# Substitutions in a nanobody against an HPr phosphocarrier protein

The nanobody covered a surface of helices and adjoining loops on its target, an HPr family phosphocarrier protein from a Clostridiaceae bacterium. Every structure and binding outcome described here was computed, and none came from measurement.

Target sequence: MQRCQILLSSIERVKNFVRLVNQYPGQISIVSGPYVVDAKSIMGIFSLNLNEPVTVEMRDDVPAELMERLAPFSICQNNPDQQA

Starting nanobody: QVQLVESGGGSVQAGGSLRLSCAASGYITDGYLFAWFRQAPGKGDERVAVINEGYSFTNYADSVKGRFTISQDNAKNTVYLQMNSLKPEDTALYYCASIFFENNEIDETNWGQGTQVTVSS

Numbering runs sequentially along each chain, without an antibody scheme. Each step applied substitutions to the running best nanobody.

## 1. L33F/N59S

L33F/N59S was predicted to boost binding. In CDR1, Leu33 had touched target Phe46, and the larger Phe33 reached target Met43 as well. In CDR2, Ser59 lost the hydrogen bond from Asn59 to the backbone of target Ser47. Broader hydrophobic coverage may have outweighed that loss, though neither substitution was tested alone. Both entered the running best.

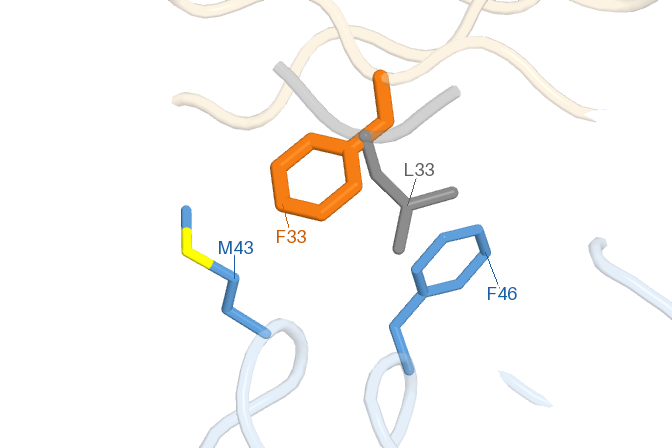
L33F is shown with the old side chain in gray, the new one in orange, and target Met43 and Phe46 in blue. Each close-up shows one of several predicted models, with close polar atoms joined by dashes; the discussion ignores those that don't recur across predictions.

## 2. T29S

T29S left predicted affinity essentially unchanged. Neither threonine nor serine at this CDR1 position made lasting contact with the target, so the missing methyl group probably mattered little. The running best kept Thr29.

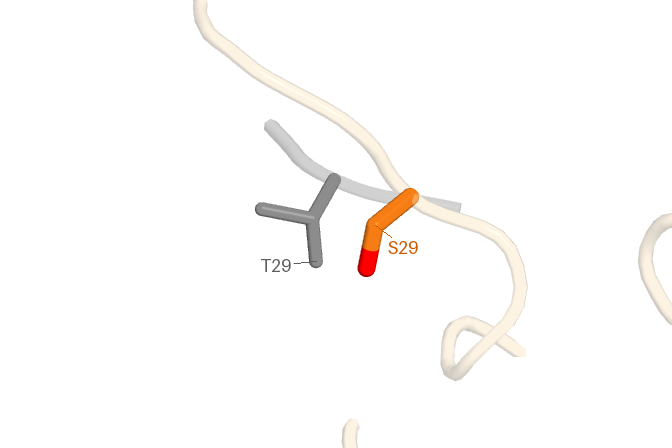
T29S is shown with no target residue near enough to draw.

## 3. Y55G/F101Y

Y55G/F101Y was computed to be unfavorable. Tyr55 in CDR2 had rested against target Met43, and Phe101 in CDR3 against target Ile42, Met43 and Phe46. The variant could not be placed reliably and was dropped. Removing one ring, or adding a hydroxyl to another in nonpolar surroundings, could have been responsible.

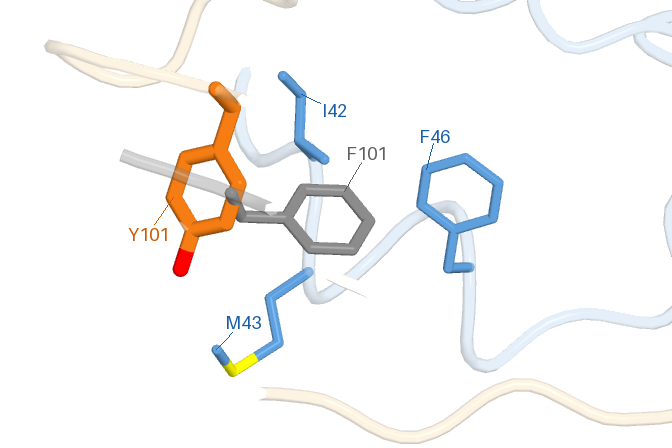
F101Y appears beside target Ile42, Met43 and Phe46.

## 4. V50M/F57N

With V50M/F57N, predicted affinity was lower. In CDR2, Val50 had grazed target Phe46 while Phe57 lay against target Ser47. The new binding arrangement was uncertain, leaving crowding by methionine and loss of the aromatic surface as possible causes. Neither substitution was kept.

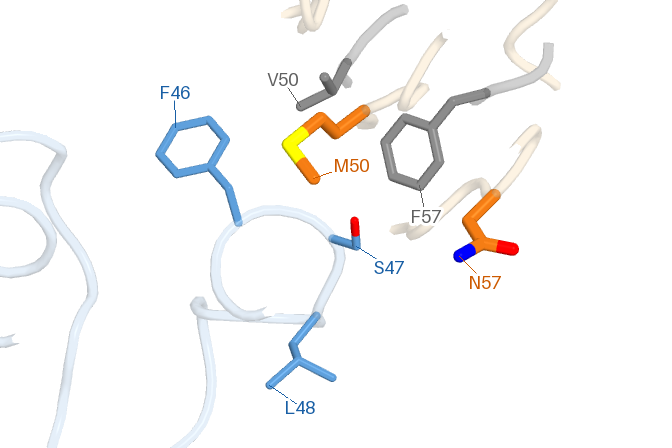
V50M/F57N is drawn with target Phe46, Ser47 and Leu48.

## 5. G31N/E105L

The predicted effect of G31N/E105L was strongly positive. In CDR3, Glu105 had only brushed target Arg19 and Ile42, whereas Leu105 settled against target Val18 and Arg19. Leucine can suit such a site because arginine has a hydrocarbon stem beneath its charged tip.

Nanobody Ser59 also gained a hydrogen bond to the backbone of target Phe46, while nanobody Phe101 drew away from target Met43 and Phe46. Position 31 in CDR1 had no stable contact before or after, making Leu105 the likelier contributor without isolating it. The pair was carried forward.

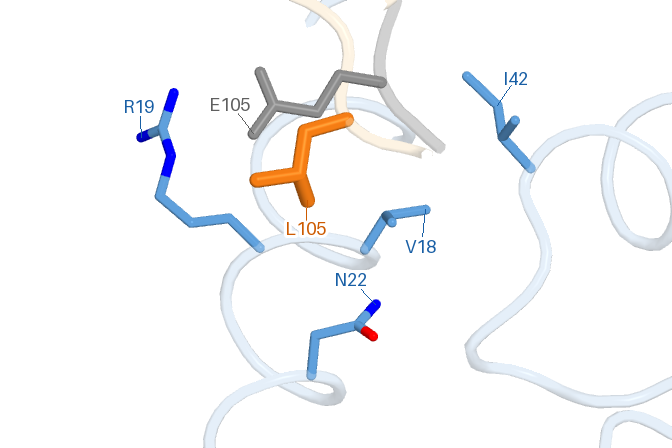
E105L is shown among target Val18, Arg19, Asn22 and Ile42.

## 6. L105V

L105V was predicted to diminish binding sharply. Valine gave up leucine's packing with target Val18 and Arg19 and merely skimmed target Ile42. The nanobody's neighboring Asn104 and Ile106 also lost contacts. Since both side chains are hydrophobic, reach and shape appeared to matter. Leu105 stayed.

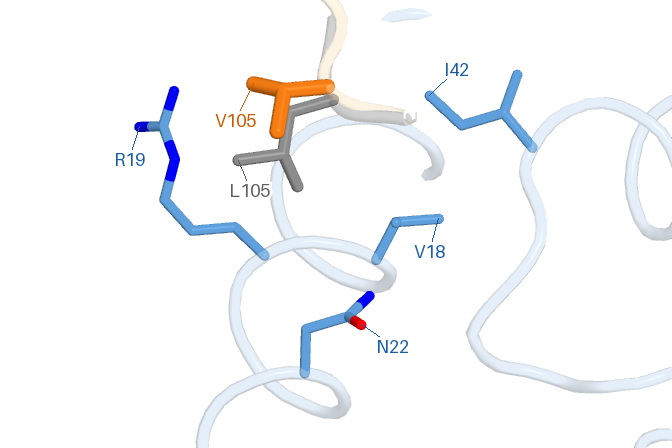
L105V appears with target Val18, Arg19, Asn22 and Ile42.

## 7. N104F/I106F

N104F/I106F made the nanobody far less likely to bind, by the model. In CDR3, Asn104 had hydrogen-bonded to the backbone of target Lys40 and Ile42, and Ile106 had nestled against target Val14, Lys15 and Ile42. No dependable complex emerged. A phenylalanine side chain cannot form those bonds, and the rings may also have crowded the loop. Both were discarded.

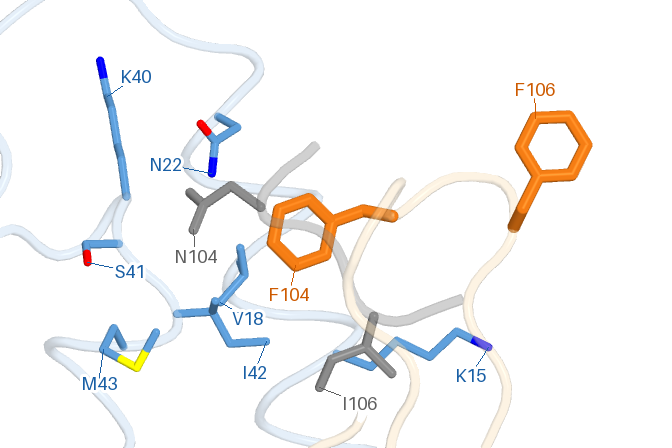
N104F/I106F is laid onto the earlier pose, with target Lys15, Val18, Asn22, Lys40, Ser41, Ile42 and Met43.

## 8. A97I/F101N

Predicted affinity was much lower after A97I/F101N. In CDR3, Ala97 had lightly touched target Ile11, as had Phe101 target Ile42. Such faint contacts did not explain so large a decline, and the variant's placement was too uncertain to help. The running best stood.

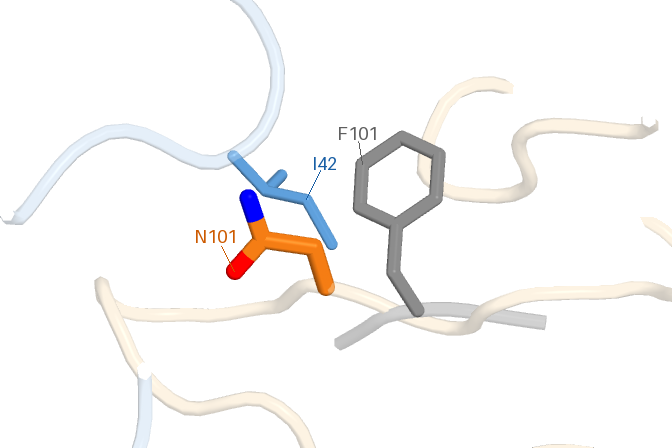
F101N is drawn next to target Ile42.

## 9. F57L

F57L was computed to be favorable. Leu57 kept phenylalanine's contacts with target Met43, Phe46 and Ser47. Nanobody Val50, Ser59 and Phe101 gained packing on that same patch, although framework Arg47 lost a hydrogen bond to the backbone of target Leu48. The smaller hydrophobic side chain may have let its neighbors sit closer. This became the running best.

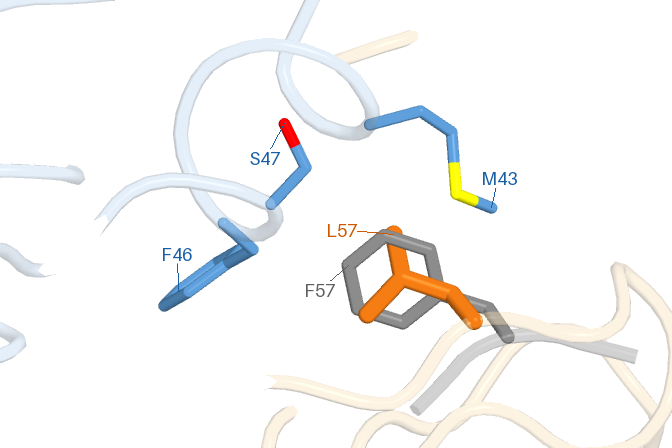
F57L is shown beside target Met43, Phe46 and Ser47.

## 10. L57M/F101M

For L57M/F101M, the predicted effect was strongly negative. Nanobody Met57 retained target Met43 and Phe46 but lost Ser47, and nanobody Met101 retained target Ile42 but lost Met43. Hydrogen bonds gained elsewhere apparently did not compensate. Flexible methionines may have filled these spaces less snugly, and the pair was set aside.

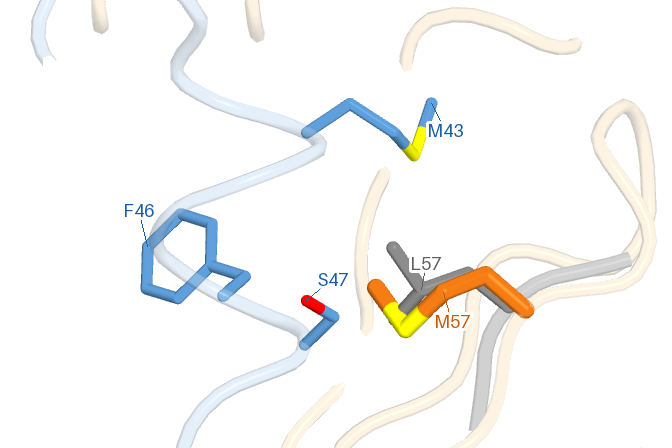
L57M appears with target Met43, Phe46 and Ser47.

## 11. F33H/F101W

F33H/F101W was computed to be highly unfavorable. Nanobody Phe33 and Phe101 had both covered target Ile42 and Met43, with Phe33 also meeting target Phe46. The variant found no convincing orientation and was not kept. Histidine's polarity or tryptophan's bulk could have disturbed this hydrophobic cluster.

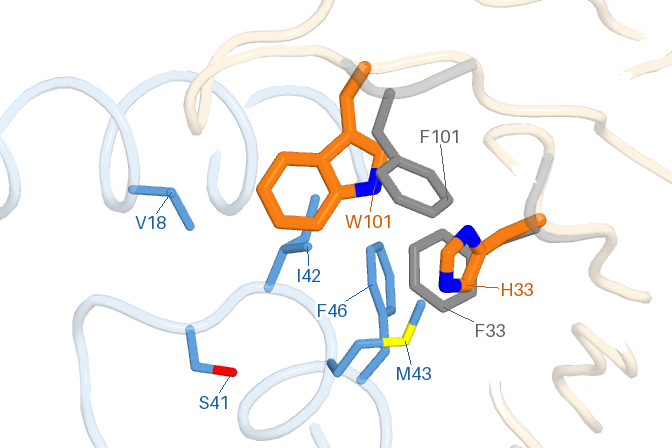
F33H/F101W is overlaid on the earlier pose, with target Val18, Ser41, Ile42, Met43 and Phe46.

## 12. I106P/D107N

I106P/D107N was predicted to diminish binding greatly. In CDR3, Pro106 lost isoleucine's contacts with target Val14 and Phe46, gaining Val18 and Arg19 on the target, including a backbone hydrogen bond to the latter. Nanobody Leu105 shifted from target Val18 to Asn22, while position 107 remained peripheral. Proline may have redirected the loop, though the lost charge could also have mattered. Neither substitution advanced.

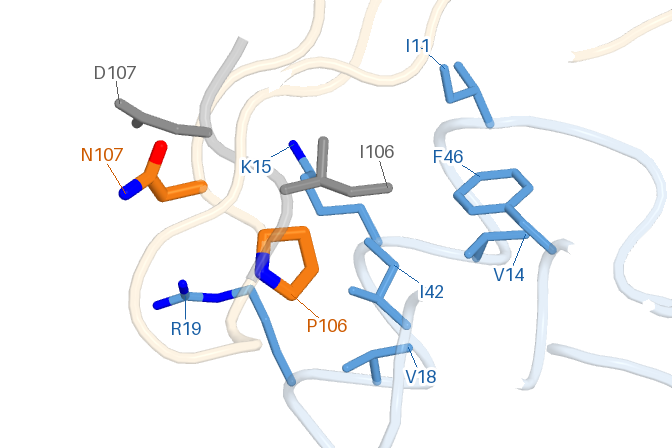
I106P/D107N is shown with target Ile11, Val14, Lys15, Val18, Arg19, Ile42 and Phe46.

## 13. V50S/S59D

With V50S/S59D, the design was much less likely to bind, by the model. Nanobody Val50 had leaned on target Phe46, while nanobody Ser59 bonded to that residue's backbone and touched target Ser47. The new complex was poorly defined, but burying added polarity and charge there would plausibly be costly. The running best was unchanged.

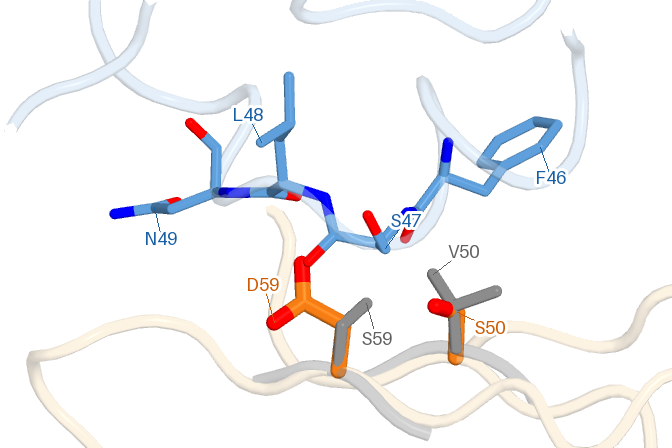
V50S/S59D is placed on the earlier pose, beside target Phe46, Ser47, Leu48 and Asn49.

## 14. I99M

The predicted effect of I99M was negative. Both side chains at this CDR3 position contacted target Ile11 and Phe46. However, nanobody Arg47 lost its packing with target Phe46, as did nanobody Ile106 with target Val14. The longer methionine may have shifted the surrounding fit. Ile99 was retained.

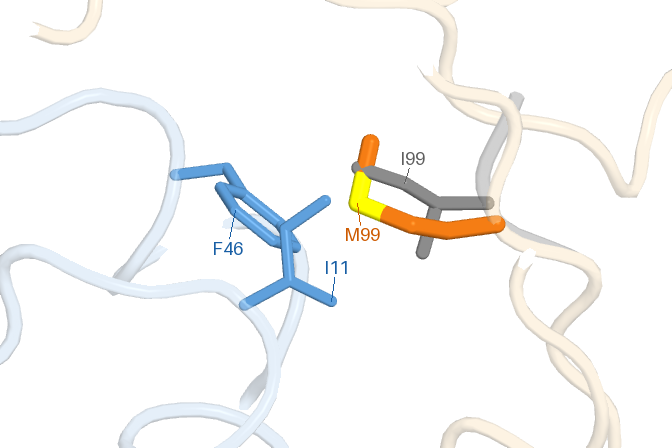
I99M is drawn with target Ile11 and Phe46.

## 15. A97Y

A97Y gave lower predicted affinity. Nanobody Tyr97 pressed against target Ile11, which alanine had scarcely reached, but framework Trp111 lost its own contact there. The added ring seemed to displace an existing interaction, and Ala97 stayed.

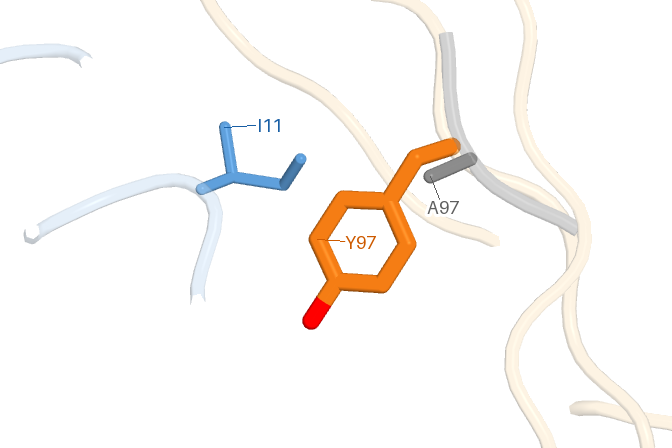
A97Y appears next to target Ile11.

## 16. L57N

L57N was computed to be strongly unfavorable. Nanobody Leu57 had spanned target Met43, Phe46 and Ser47, and no trustworthy arrangement was found with asparagine. Because the two are similar in size, this single substitution suggested a need for nonpolar surface, consistent with step 4. It was dropped.

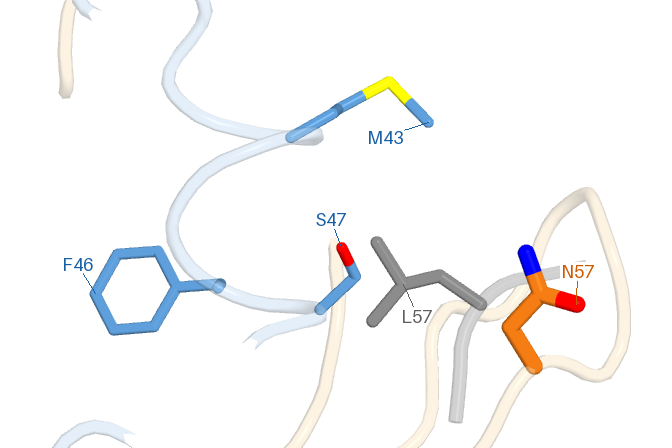
L57N is shown with target Met43, Phe46 and Ser47.

## 17. L57V/I99V

L57V/I99V was predicted to diminish binding. Nanobody Val57 kept only target Ser47, and nanobody Val99 only target Ile11. Both shorter side chains lost target Phe46, suggesting insufficient reach, although their effects could not be separated. Neither was adopted.

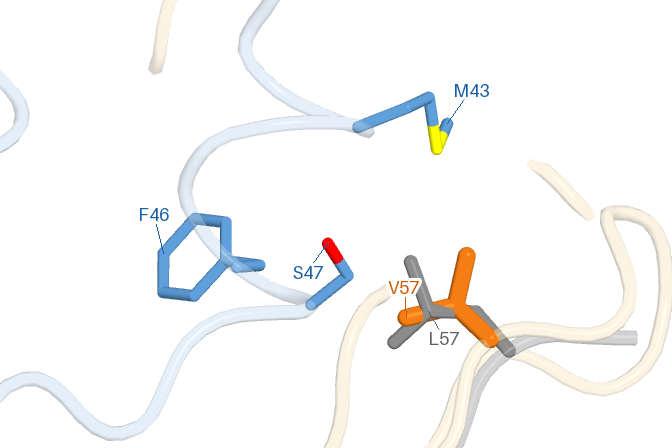
L57V is drawn beside target Met43, Phe46 and Ser47.

## The final design and what the target favors

The overall best carried G31N/L33F/F57L/N59S/E105L. Its complex was confidently modelled, and its predicted affinity was far higher than at the start.

Final nanobody: QVQLVESGGGSVQAGGSLRLSCAASGYITDNYFFAWFRQAPGKGDERVAVINEGYSLTSYADSVKGRFTISQDNAKNTVYLQMNSLKPEDTALYYCASIFFENNLIDETNWGQGTQVTVSS

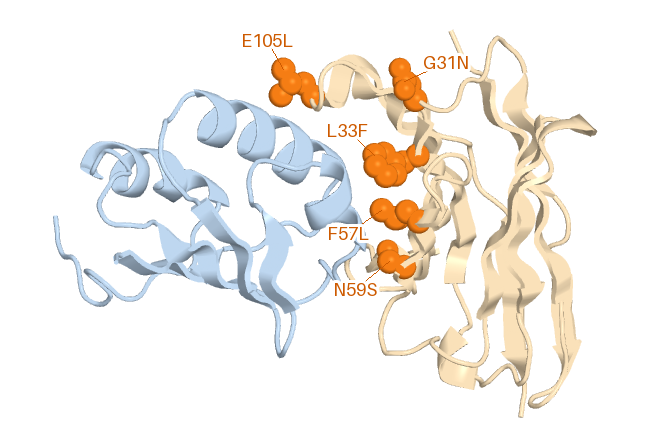
The final complex shows the target in pale blue and the nanobody in pale orange, with substituted side chains as orange spheres.

The predictions favored close hydrophobic coverage of target Ile42, Met43 and Phe46. The nanobody supplied it through aromatic Phe33, Tyr55 and Phe101 and aliphatic Val50, Leu57, Ile99 and Ile106. Its Leu105 extended coverage to target Val18 and Arg19, while its small Ala97 seemed to leave room for framework Trp111 at target Ile11. Its neutral, polar Asn104 and Ser59 provided hydrogen bonds to the target backbone.

Single substitutions gave the clearest predicted preferences: leucine at nanobody positions 57 and 105, isoleucine at 99 and alanine at 97. The predictions argued against shortening side chains until they lose reach, adding polarity over the hydrophobic patch, and adding bulk that displaces an established contact.